# Fitting an antibody Fv to the immunity protein Imm1

A phenylalanine sits just past the end of an acidic helix in Imm1, an immunity protein from Bacillota, and both chains of the starting antibody Fv closed around it. A script edited this Fv, building each variant on the current lead, the best design up to that point. Every structure and every change in binding described here was computed, and none was measured.

Target sequence: MQSRLEQDVIFTAESFTNNFADKGKLDFSIESLCCVDDILDELCDFELDEDNLDSVSSMAGCYIFEVARRNYGGKYYWITERKQPVLVTGEPNFSISILAFDKVKGRILNGQEDNIPYYFEGYIQAVQKGKETGYCATIV

Starting design: VH: EVQLQQSGAELVRPGASVKLSCTASGFSFTDKAFHWVKQRPEQGLEWIGRIRPSNGRTEYDPSFQGKATITADTSSNTAYLELSSLTSEDTAVYYCTRYEKKKGTLKQYWGQGTSVTVSS VL: DIQMTQSPASLSASVGETVTITCRASGNDLSVFAWYQQKQGKSPQLLVYNAKKLADGVPSRFSGSGSGTQYSLKINSLQPEDFGSYYCQHYELLRHITFGGGTKLEVK

Backbone model:
């Protein structure tokens, strides 16, 4: 049975795919993160206000969360002080956490040095290290 | 110095095509989209479309589908607007423009405009 | 598609007066709103973005306001260099840009 938080993340991620289907193939594959990055790159041209930044962060962030969860598993927890979910992969044997809303905000504010595929490769490597050694980290 | 330099004025006949250029200097060509804007004599501004040079993606206002083709050449830092099947309604000044985000502010650079006159 | 209504189309005023120009637009998520000034024979220039933030170098006598479907540009104490044309712009992010029809601000 899915938690309410998990259901909300899935719904938001699917809404993102529906709204931006014309921008590329958004099939929750790891490869689709290049399309997400292209979308976020377009938003870097303009100075976004807080409401638009929050809206994009939640929509694209939920999509990235679901790419991670569908490929590597995990559970969502709510972080009140950050007003976002965290996805924790590997419990109980290890714990690799990602904060996709914050990463989307960073991509928009800082540009291509914070690109989403690069961030996600870090998560993949951390999950592998967790499987091998019990390594735990929050990927930032 | 950041600059968008547009090609010179064009006098063309109805039915012909014209290709306008916009050369960027003083910033990274591929970071941001380039937009084209039309202004007919004594009229307002009309957004034509944009191109993002890094991936070649374009977006057009529906009223310019089939009329305008926007391309870019990263080796020359130049964006292009091609207008086909020219009519008197295409007589206008055409601007290229680009946003730049700096340290908590937004700037927008405009080319000087290219006058196109369609005359029989 | 965004429908934009800018008013008035023409406005006469004297130096020192305060004027207001308005735009009505469809309210959409992921949209930003801007104001442009265009002096005779020149390219347009960005004045206000995100509805109320002044672009670099724009005097504080300019102010933008509004949200959702209604936006205004106010010019306090007009100066001689303020006469020209003004355009609102709605940018539906990742989609299209639409300009208002313009307001020609002329000296009385």
């Amino acid at each position: 049975m899915q938690s309410r938080l998990e259901q909300d993340v899935i719904f938001t991620a699917e809404s993102f795919t529906n709204n931006f289907a014309d921008k590329g193939k958004l099939d929750f594959s790891i490869e689709s993160l290049c399309c997400v990055d292209d979308i976020l790159d377009e938003l870097c041209d303009f100075e976004l206000d807080e409401d638009n930044l929050d809206s994009v962060s939640s929509m694209a962030g939920c999509y990235i969360f679901e790419v991670a969860r569908r490929n590597y598993g995990g559970k969502y927890y709510w972080i009140t002080e950050r007003k976002q979910p965290v996805l924790v992969t590997g419990e109980p044997n290890f714990s690799i956490s990602i904060l996709a809303f914050d990463k989307v905000k960073g991509r928009i504010l800082n540009g291509q040095e914070d690109n989403i595929p690069y961030y996600f490769e870090g998560y993949i490597q951390a999950v592998q290290k967790g499987k091998e050694t019990g390594y735990c980290a929050t990927i930032v | 110095e950041v600059q968008l330099q547009q090609s010179g004025a064009e006098l063309v006949r109805p039915g012909a095509s014209v290709k306008l250029s916009c050369t960027a200097s003083g910033f990274s060509f591929t970071d941001k989209a380039f937009h084209w804007v039309k202004q007919r004599p004594e009229q307002g501004l009309e957004w034509i479309g944009r191109i993002r040079p890094s991936n070649g993606r374009t977006e057009y206002d529906p009223s310019f589908q089939g009329k305008a083709t926007i391309t870019a050449d990263t080796s020359s830092n130049t964006a292009y607007l091609e207008l086909s099947s020219l009519t008197s309604e295409d007589t206008a000044v055409y601007y290229c423009t680009r946003y730049e985000k700096k340290k908590g502010t937004l700037k927008q650079y405009w080319g000087q405009g290219t006058s196109v006159t369609v005359s029989s | 598609d965004i429908q934009m209504t800018q008013s008035p189309a023409s406005l006469s005023a004297s130096v020192g007066e305060t004027v207001t120009i308005t735009c009505r637009a469809s309210g959409n998520d992921l949209s930003v709103f801007a104001w442009y000034q265009q002096k005779q024979g020149k390219s347009p220039q960005l004045l206000v973005y995100n509805a109320k933030k002044l672009a670099d170098g724009v005097p504080s006598r300019f102010s933008g306001s509004g949200s959702g479907t209604q936006y205004s540009l106010k010019i306090n104490s007009l100066q001689p260099e303020d006469f020209g044309s003004y355009y609102c712009q709605h940018y539906e992010l990742l989609r299209h840009i639409t300009f208002g029809g313009g307001t020609k601000l002329e000296v009385k």

Binder residues are labelled VH or VL, and unlabelled residues, such as that phenylalanine, Phe46, belong to the target. Numbering runs sequentially along each chain rather than following an antibody scheme.

## 1. VH p.Arg57Glu/VL p.Leu94Gln

VH Arg57, in CDR-H2, hydrogen-bonded to the Lys23 backbone. So did VL Leu94, in CDR-L3, which also nestled among Phe20, Ile39, Glu42 and Leu43. In silico, affinity declined sharply relative to the current lead. VH Glu57 put negative charge near Asp22, while VL Gln94 hydrogen-bonded to Glu42 but left the hydrophobic residues. Repulsion and a polar group at a greasy patch may both have contributed.

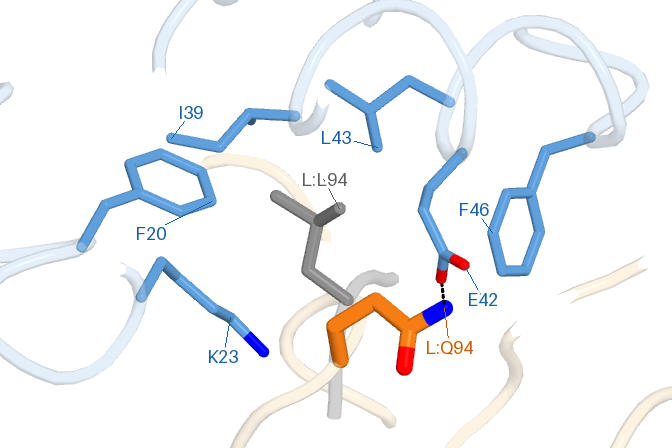
VL p.Leu94Gln near Phe20, Ile39 and Leu43, with the old side chain gray, the new one orange and target residues blue. Each close-up shows one of several predicted models, with close polar atoms joined by dashes; the discussion ignores those that don't recur across predictions.

## 2. VH p.Arg57Asn/VL p.Leu93Lys

VH Arg57 lay against Lys23, and VL Leu93 against Leu43. The pair was predicted to weaken binding greatly. VH Asn57 only grazed Asp38, and VL Lys93 left Leu43 to brush Asn19 and Phe20. A charged lysine was probably a poor substitute beside a hydrophobic partner.

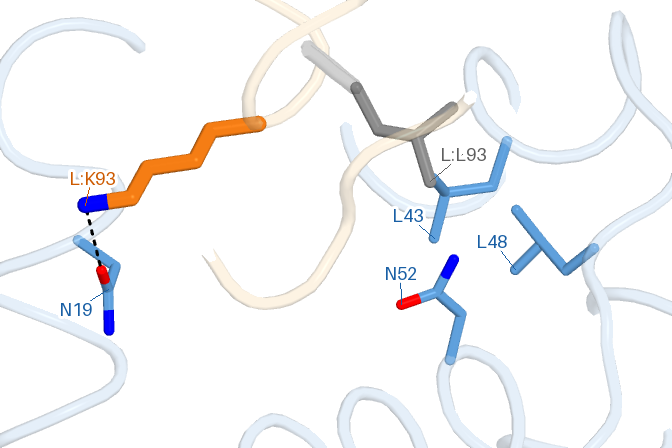
VL p.Leu93Lys with Asn19, Leu43, Leu48 and Asn52.

## 3. VL p.Leu30Ile/p.Tyr91Glu

VL Leu30, in CDR-L1, touched Asn52, Val56 and Met59, with a backbone hydrogen bond to Asn52. VL Tyr91 rested on Phe46. The modelled variant looked like a far worse binder than the current lead. VL Ile30 kept Val56 and Met59 but traded Asn52 for Ser55. VL Glu91 still met Phe46, though a carboxylate beside an aromatic ring on an acidic surface was plausibly costly.

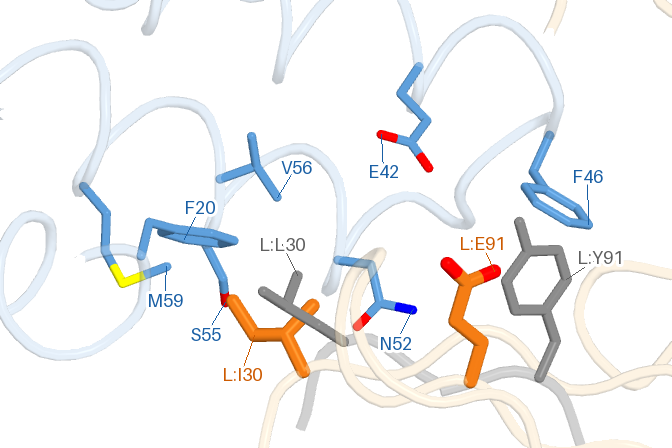
VL p.Leu30Ile/p.Tyr91Glu with Phe46, Asn52, Val56 and Met59.

## 4. VH p.Glu59Asp/VL p.Tyr91Ile/p.Leu93Val

VH Glu59 formed a salt bridge with Lys23, while VL Tyr91 and VL Leu93 covered Phe46 and Leu43, respectively. Computed affinity fell below that of the current lead. Both new VL side chains touched Phe46, and VL Val93 retained Leu43. The shorter VH Asp59 lost its bridge and sat near Glu42, perhaps exchanging attraction for repulsion.

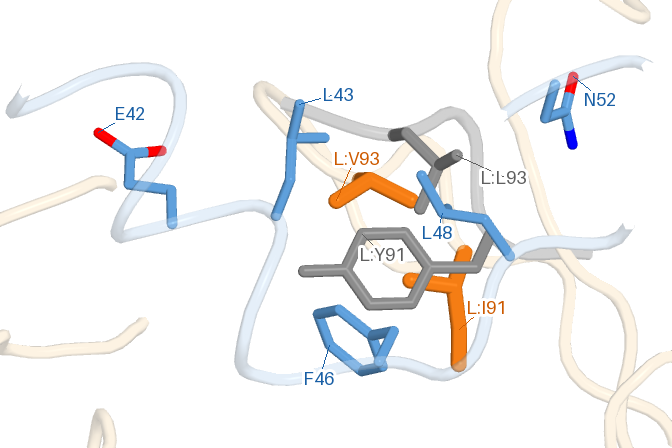
VL p.Tyr91Ile/p.Leu93Val with Leu43 and Phe46.

## 5. VH p.Ala33Ser/p.Ser54Arg/p.Lys101Arg

VH Ala33, in CDR-H1, bound Asp45 through its backbone, and VH Ser54 scarcely reached Asp41. VH Lys101, in CDR-H3, hydrogen-bonded to the Cys44 backbone and leaned on Phe46 and Glu47. These edits improved predicted binding, and all were carried forward.

VH Ser33 added a hydrogen bond to Asp45. VH Arg54 formed a salt bridge with Asp41 and touched Gln112, and VH Arg101 bonded to the backbones of both Cys44 and Ile108. Arginine's broad guanidinium can serve several oxygens at once, which probably suited this surface, although no single edit could be credited.

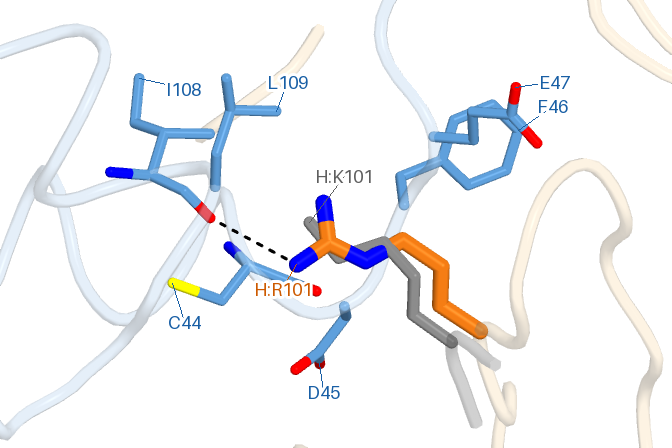
VH p.Lys101Arg with Cys44, Phe46, Glu47 and Ile108.

## 6. VH p.Arg54Leu/p.Glu59Asp/VL p.Leu94Pro

VH Arg54 paired with Asp41, VH Glu59 paired with Lys23, and VL Leu94 occupied the hydrophobic patch. In the model, this variant looked like a much poorer binder than the current lead. VH Leu54 retained only Gln112. VH Asp59 kept its bridge this time but again approached Glu42. VL Pro94 gave up Ile39, Glu42 and Leu43. The missing Asp41 bridge and proline's rigid backbone were both plausible causes.

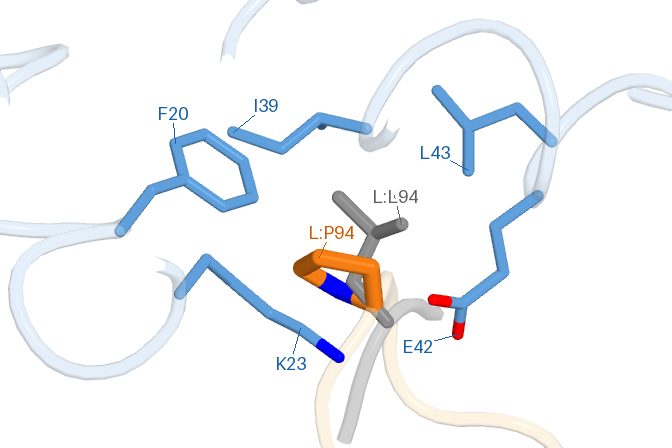
VL p.Leu94Pro with Phe20, Lys23, Ile39 and Leu43.

## 7. VH p.Arg50His/p.Asn55Arg

VH Arg50 formed a salt bridge with Glu42 but lay near the like charge of Lys23. VH Asn55 hydrogen-bonded to Asp38. In silico, affinity was on par with the current lead, which was retained. VH His50 hardly touched Glu42, while VH Arg55 made a salt bridge with Asp38. One ion pair may simply have replaced another.

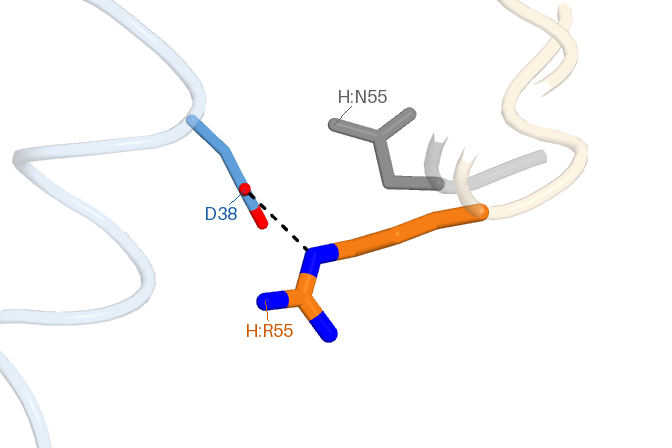
VH p.Asn55Arg beside Asp38.

## 8. VH p.Lys32Tyr/VL p.Tyr91Ile

VH Lys32 rested against Asp45, and VL Tyr91 had no consistent target contact in the current lead. The edits were predicted to strengthen binding, and both were carried forward.

VH Tyr32 stayed on Asp45, and VL Ile91 met Phe46, as did VL Leu93. VH Arg101 gained contact with Leu109 and a backbone-to-backbone hydrogen bond with Asp45. A snugger fit around this loop may have outweighed two lost VL bonds to Glu47. The same isoleucine had accompanied a decline in variant 4, so its own share remained uncertain.

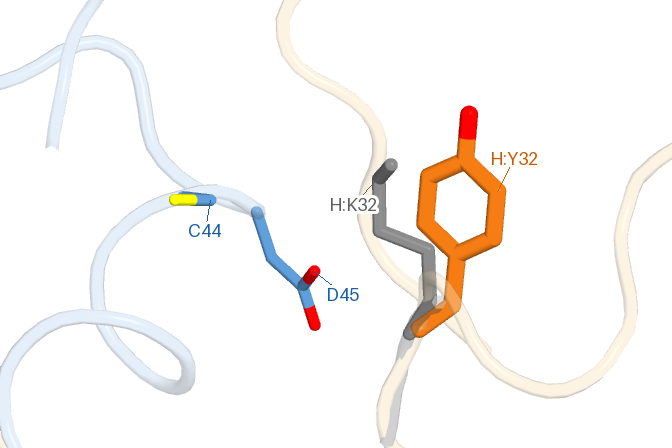
VH p.Lys32Tyr with Cys44 and Asp45.

## 9. VH p.Arg101Lys/VL p.Leu94Trp

VH Arg101 now hydrogen-bonded to the backbones of Cys44, Asp45, Phe46, Ile108 and Leu109. VL Leu94 remained among Phe20, Ile39 and Leu43. The modelled variant looked like a worse binder than the current lead. VH Lys101 kept only the bonds to Cys44 and Phe46. VL Trp94 reached farther, to Val56, but VL Leu30 lost that contact. The thinner bond network and crowding by tryptophan could each have played a part.

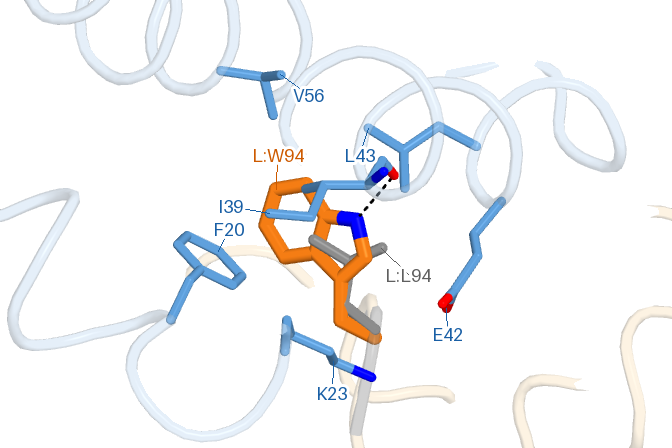
VL p.Leu94Trp with Phe20, Ile39, Leu43 and Val56.

## 10. VH p.Arg54Ser/VL p.Leu94Gln

VH Arg54 held Asp41 and Gln112, while VL Leu94 lay in its hydrophobic patch. Computed affinity dropped far below that of the current lead. VH Ser54 lost the salt bridge. VL Gln94 stayed against Phe20, Ile39 and Leu43 this time and bonded to the Ile39 backbone. That bond may not have repaid the cost of burying an amide, though the two edits' effects could not be separated.

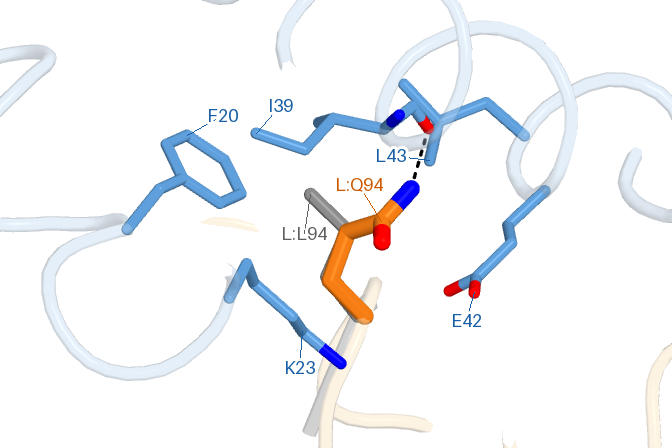
VL p.Leu94Gln with Phe20, Ile39 and Leu43.

## 11. VH p.Arg57Asn/VL p.Ser31Thr

In the current lead, VH Arg57 bonded to the Lys23 backbone and formed a salt bridge with Asp38. VL Ser31 held Asn52 through its backbone. The edits had essentially no effect on predicted binding and were not kept. VL Thr31 preserved the backbone bond, while VH Asn57 merely brushed Asp38. The arginine therefore seemed dispensable here, casting suspicion on VL Lys93 in variant 2.

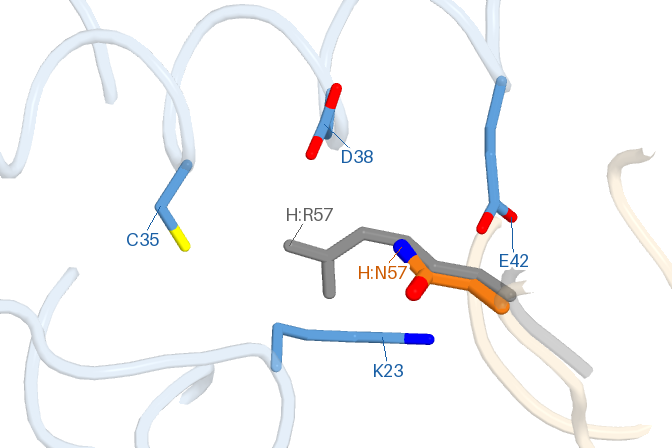
VH p.Arg57Asn with Lys23 and Asp38.

## 12. VH p.Arg57Asn/VL p.Phe33Leu/p.Leu94Ala

VH Arg57 linked Lys23 and Asp38, VL Phe33 had no lasting target contact, and VL Leu94 filled the hydrophobic patch. In the model, the variant looked neither better nor worse than the current lead, which stood. VH Asn57 hydrogen-bonded to Asp38, and VL Leu33 stayed off the target. VL Ala94 kept Glu42 and the backbone bond to Lys23 but lost the hydrophobic contacts. VL Leu30 newly reached Phe20, perhaps compensating. Filling this patch apparently mattered less than keeping unsuitable side chains out.

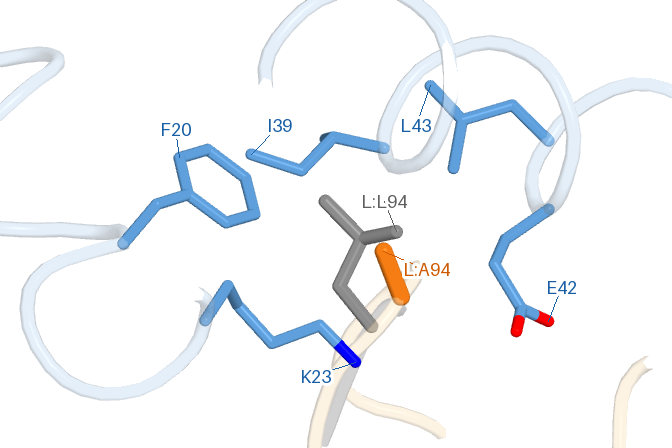
VL p.Leu94Ala with Phe20, Lys23 and Glu42.

## 13. VH p.Ser33Pro/p.Arg101Gln

VH Ser33 bound Asp45 through its backbone, and VH Arg101 tied the Phe46 loop to Ile108 and Leu109. In silico, affinity declined steeply against the current lead. VH Pro33, lacking an amide hydrogen, could only lean on Asp45. VH Gln101 kept just its hydrogen bond to the Phe46 backbone. Losing donors at both positions probably loosened the grip on this stretch.

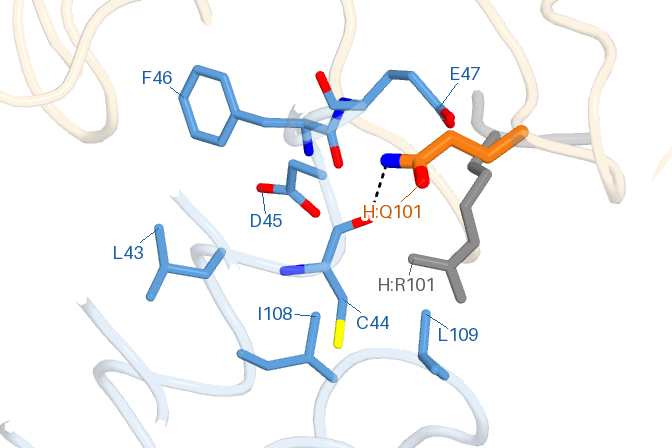
VH p.Arg101Gln with Cys44, Phe46, Ile108 and Leu109.

## 14. VH p.Arg57Lys/p.Tyr99Asp/p.Arg101Ser

VH Arg57 paired with Asp38, VH Tyr99 lay against Phe46, and VH Arg101 held its backbone network. The combination was predicted to weaken binding severely. VH Lys57 only skimmed Glu42, and VH Asp99 made no stable contact. VH Ser101 bonded to Phe46 and Glu47 but fell short of Ile108 and Leu109. The CDR-H3 edits were the likelier causes, as they stripped cover from Phe46 and made the loop more negative beside an acidic target.

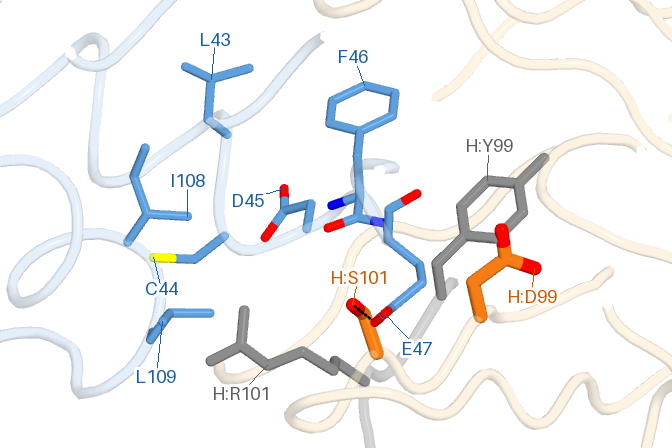
VH p.Tyr99Asp/p.Arg101Ser with Phe46, Glu47, Ile108 and Leu109.

## 15. VL p.Asn50Leu/p.Leu93Ala/p.Arg95Tyr

VL Asn50, in CDR-L2, hydrogen-bonded to the Glu47 backbone. VL Leu93 touched Leu43, Phe46, Leu48 and Asn52, and VL Arg95 formed a salt bridge with Asp22. The modelled variant looked like a weaker binder than the current lead. VL Leu50 traded its bond for contact with Glu47 and Leu48, VL Ala93 reached only Phe46, and VL Tyr95 replaced the bridge with a hydrogen bond. Reduced packing at VL 93 was one likely cost.

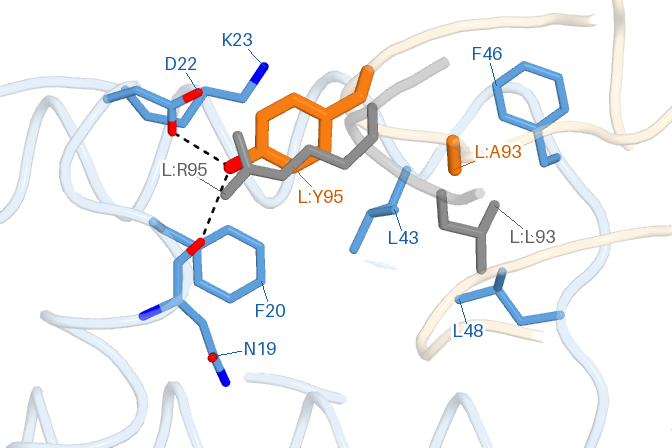
VL p.Leu93Ala/p.Arg95Tyr with Asp22, Leu43, Phe46 and Leu48.

## 16. VH p.Tyr32Trp/p.Ser33Val/VL p.Leu30Arg

VH Tyr32 and VH Ser33 both met Asp45, while VL Leu30 sat on Asn52, Val56 and Met59. Computed affinity fell well short of the current lead's. VH Trp32 disengaged, VH Val33 lost the backbone bond, and VL Arg30 left its helix to hydrogen-bond with Asn19. Extra bulk beside Asp45 and charge at a hydrophobic surface may both have hurt.

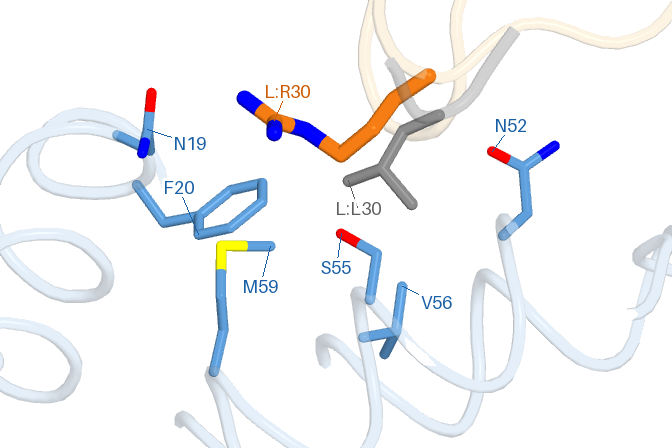
VL p.Leu30Arg with Asn19, Asn52, Val56 and Met59.

## 17. VH p.Arg101His/p.Leu106Val/VL p.Arg95Met

VH Arg101 spanned the Phe46 loop, Ile108 and Leu109. VH Leu106 touched Phe46, and VL Arg95 bound Asn19 and Asp22. These edits weakened predicted binding. VH His101 kept its bonds to Asp45 and Phe46 but lost Cys44, Ile108 and Leu109. VH Val106 shifted to Glu47, and VL Met95 only grazed Asp22. Neither replacement matched arginine's reach or charge, which could explain the decline.

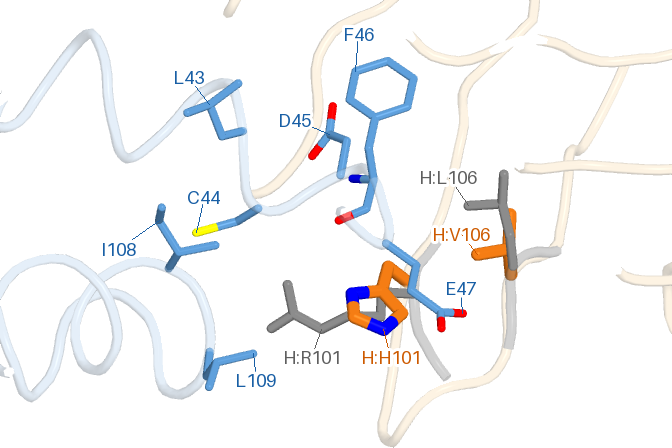
VH p.Arg101His/p.Leu106Val with Phe46, Glu47, Ile108 and Leu109.

## What Imm1 wants from a binder

Variant 8 was the best overall, carrying VH p.Lys32Tyr/p.Ala33Ser/p.Ser54Arg/p.Lys101Arg and VL p.Tyr91Ile. It was predicted to bind far better than the starting design, with a confidently modelled interface.

Final design: VH: EVQLQQSGAELVRPGASVKLSCTASGFSFTDYSFHWVKQRPEQGLEWIGRIRPRNGRTEYDPSFQGKATITADTSSNTAYLELSSLTSEDTAVYYCTRYERKKGTLKQYWGQGTSVTVSS VL: DIQMTQSPASLSASVGETVTITCRASGNDLSVFAWYQQKQGKSPQLLVYNAKKLADGVPSRFSGSGSGTQYSLKINSLQPEDFGSYYCQHIELLRHITFGGGTKLEVK

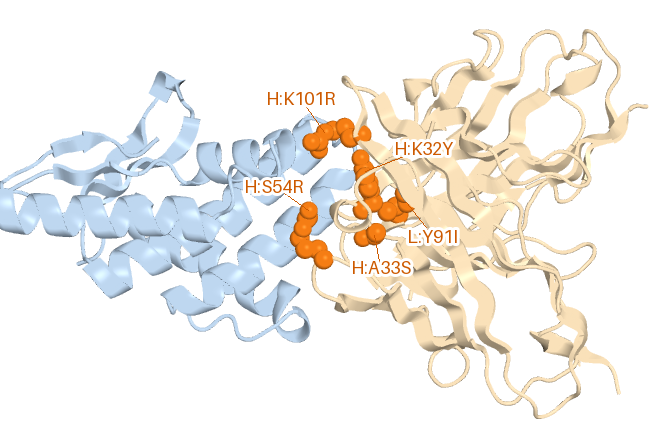
The final complex, with the target pale blue, the binder pale orange and side chains changed from the start as orange spheres.

Although edits always came in groups, the predictions favored a consistent pattern. Arginine suited VH 101, where it reached backbone atoms around Cys44 and Ile108, and VH 54, where it joined the untested VH Arg52 at Asp41. Every variant replacing VH Arg101 or VH Arg54 fared worse, whereas VH 57 tolerated asparagine. Asp45 was best met by tyrosine at VH 32 and a small residue with a free backbone amide at VH 33, and Lys23 by glutamate at VH 59.

The models also favored nonpolar cover for Phe46 from VH Tyr99, VH Leu106, VL Ile91 and VL Leu93, with VL Leu30 against Val56 and Met59. VL 94 accepted leucine or alanine, and VL Arg95 supplied a partner for Asp22. They argued against charges at VL 30, 91 and 93, acids at VH 57 and 99, proline or valine at VH 33, and glutamine, proline or tryptophan at VL 94.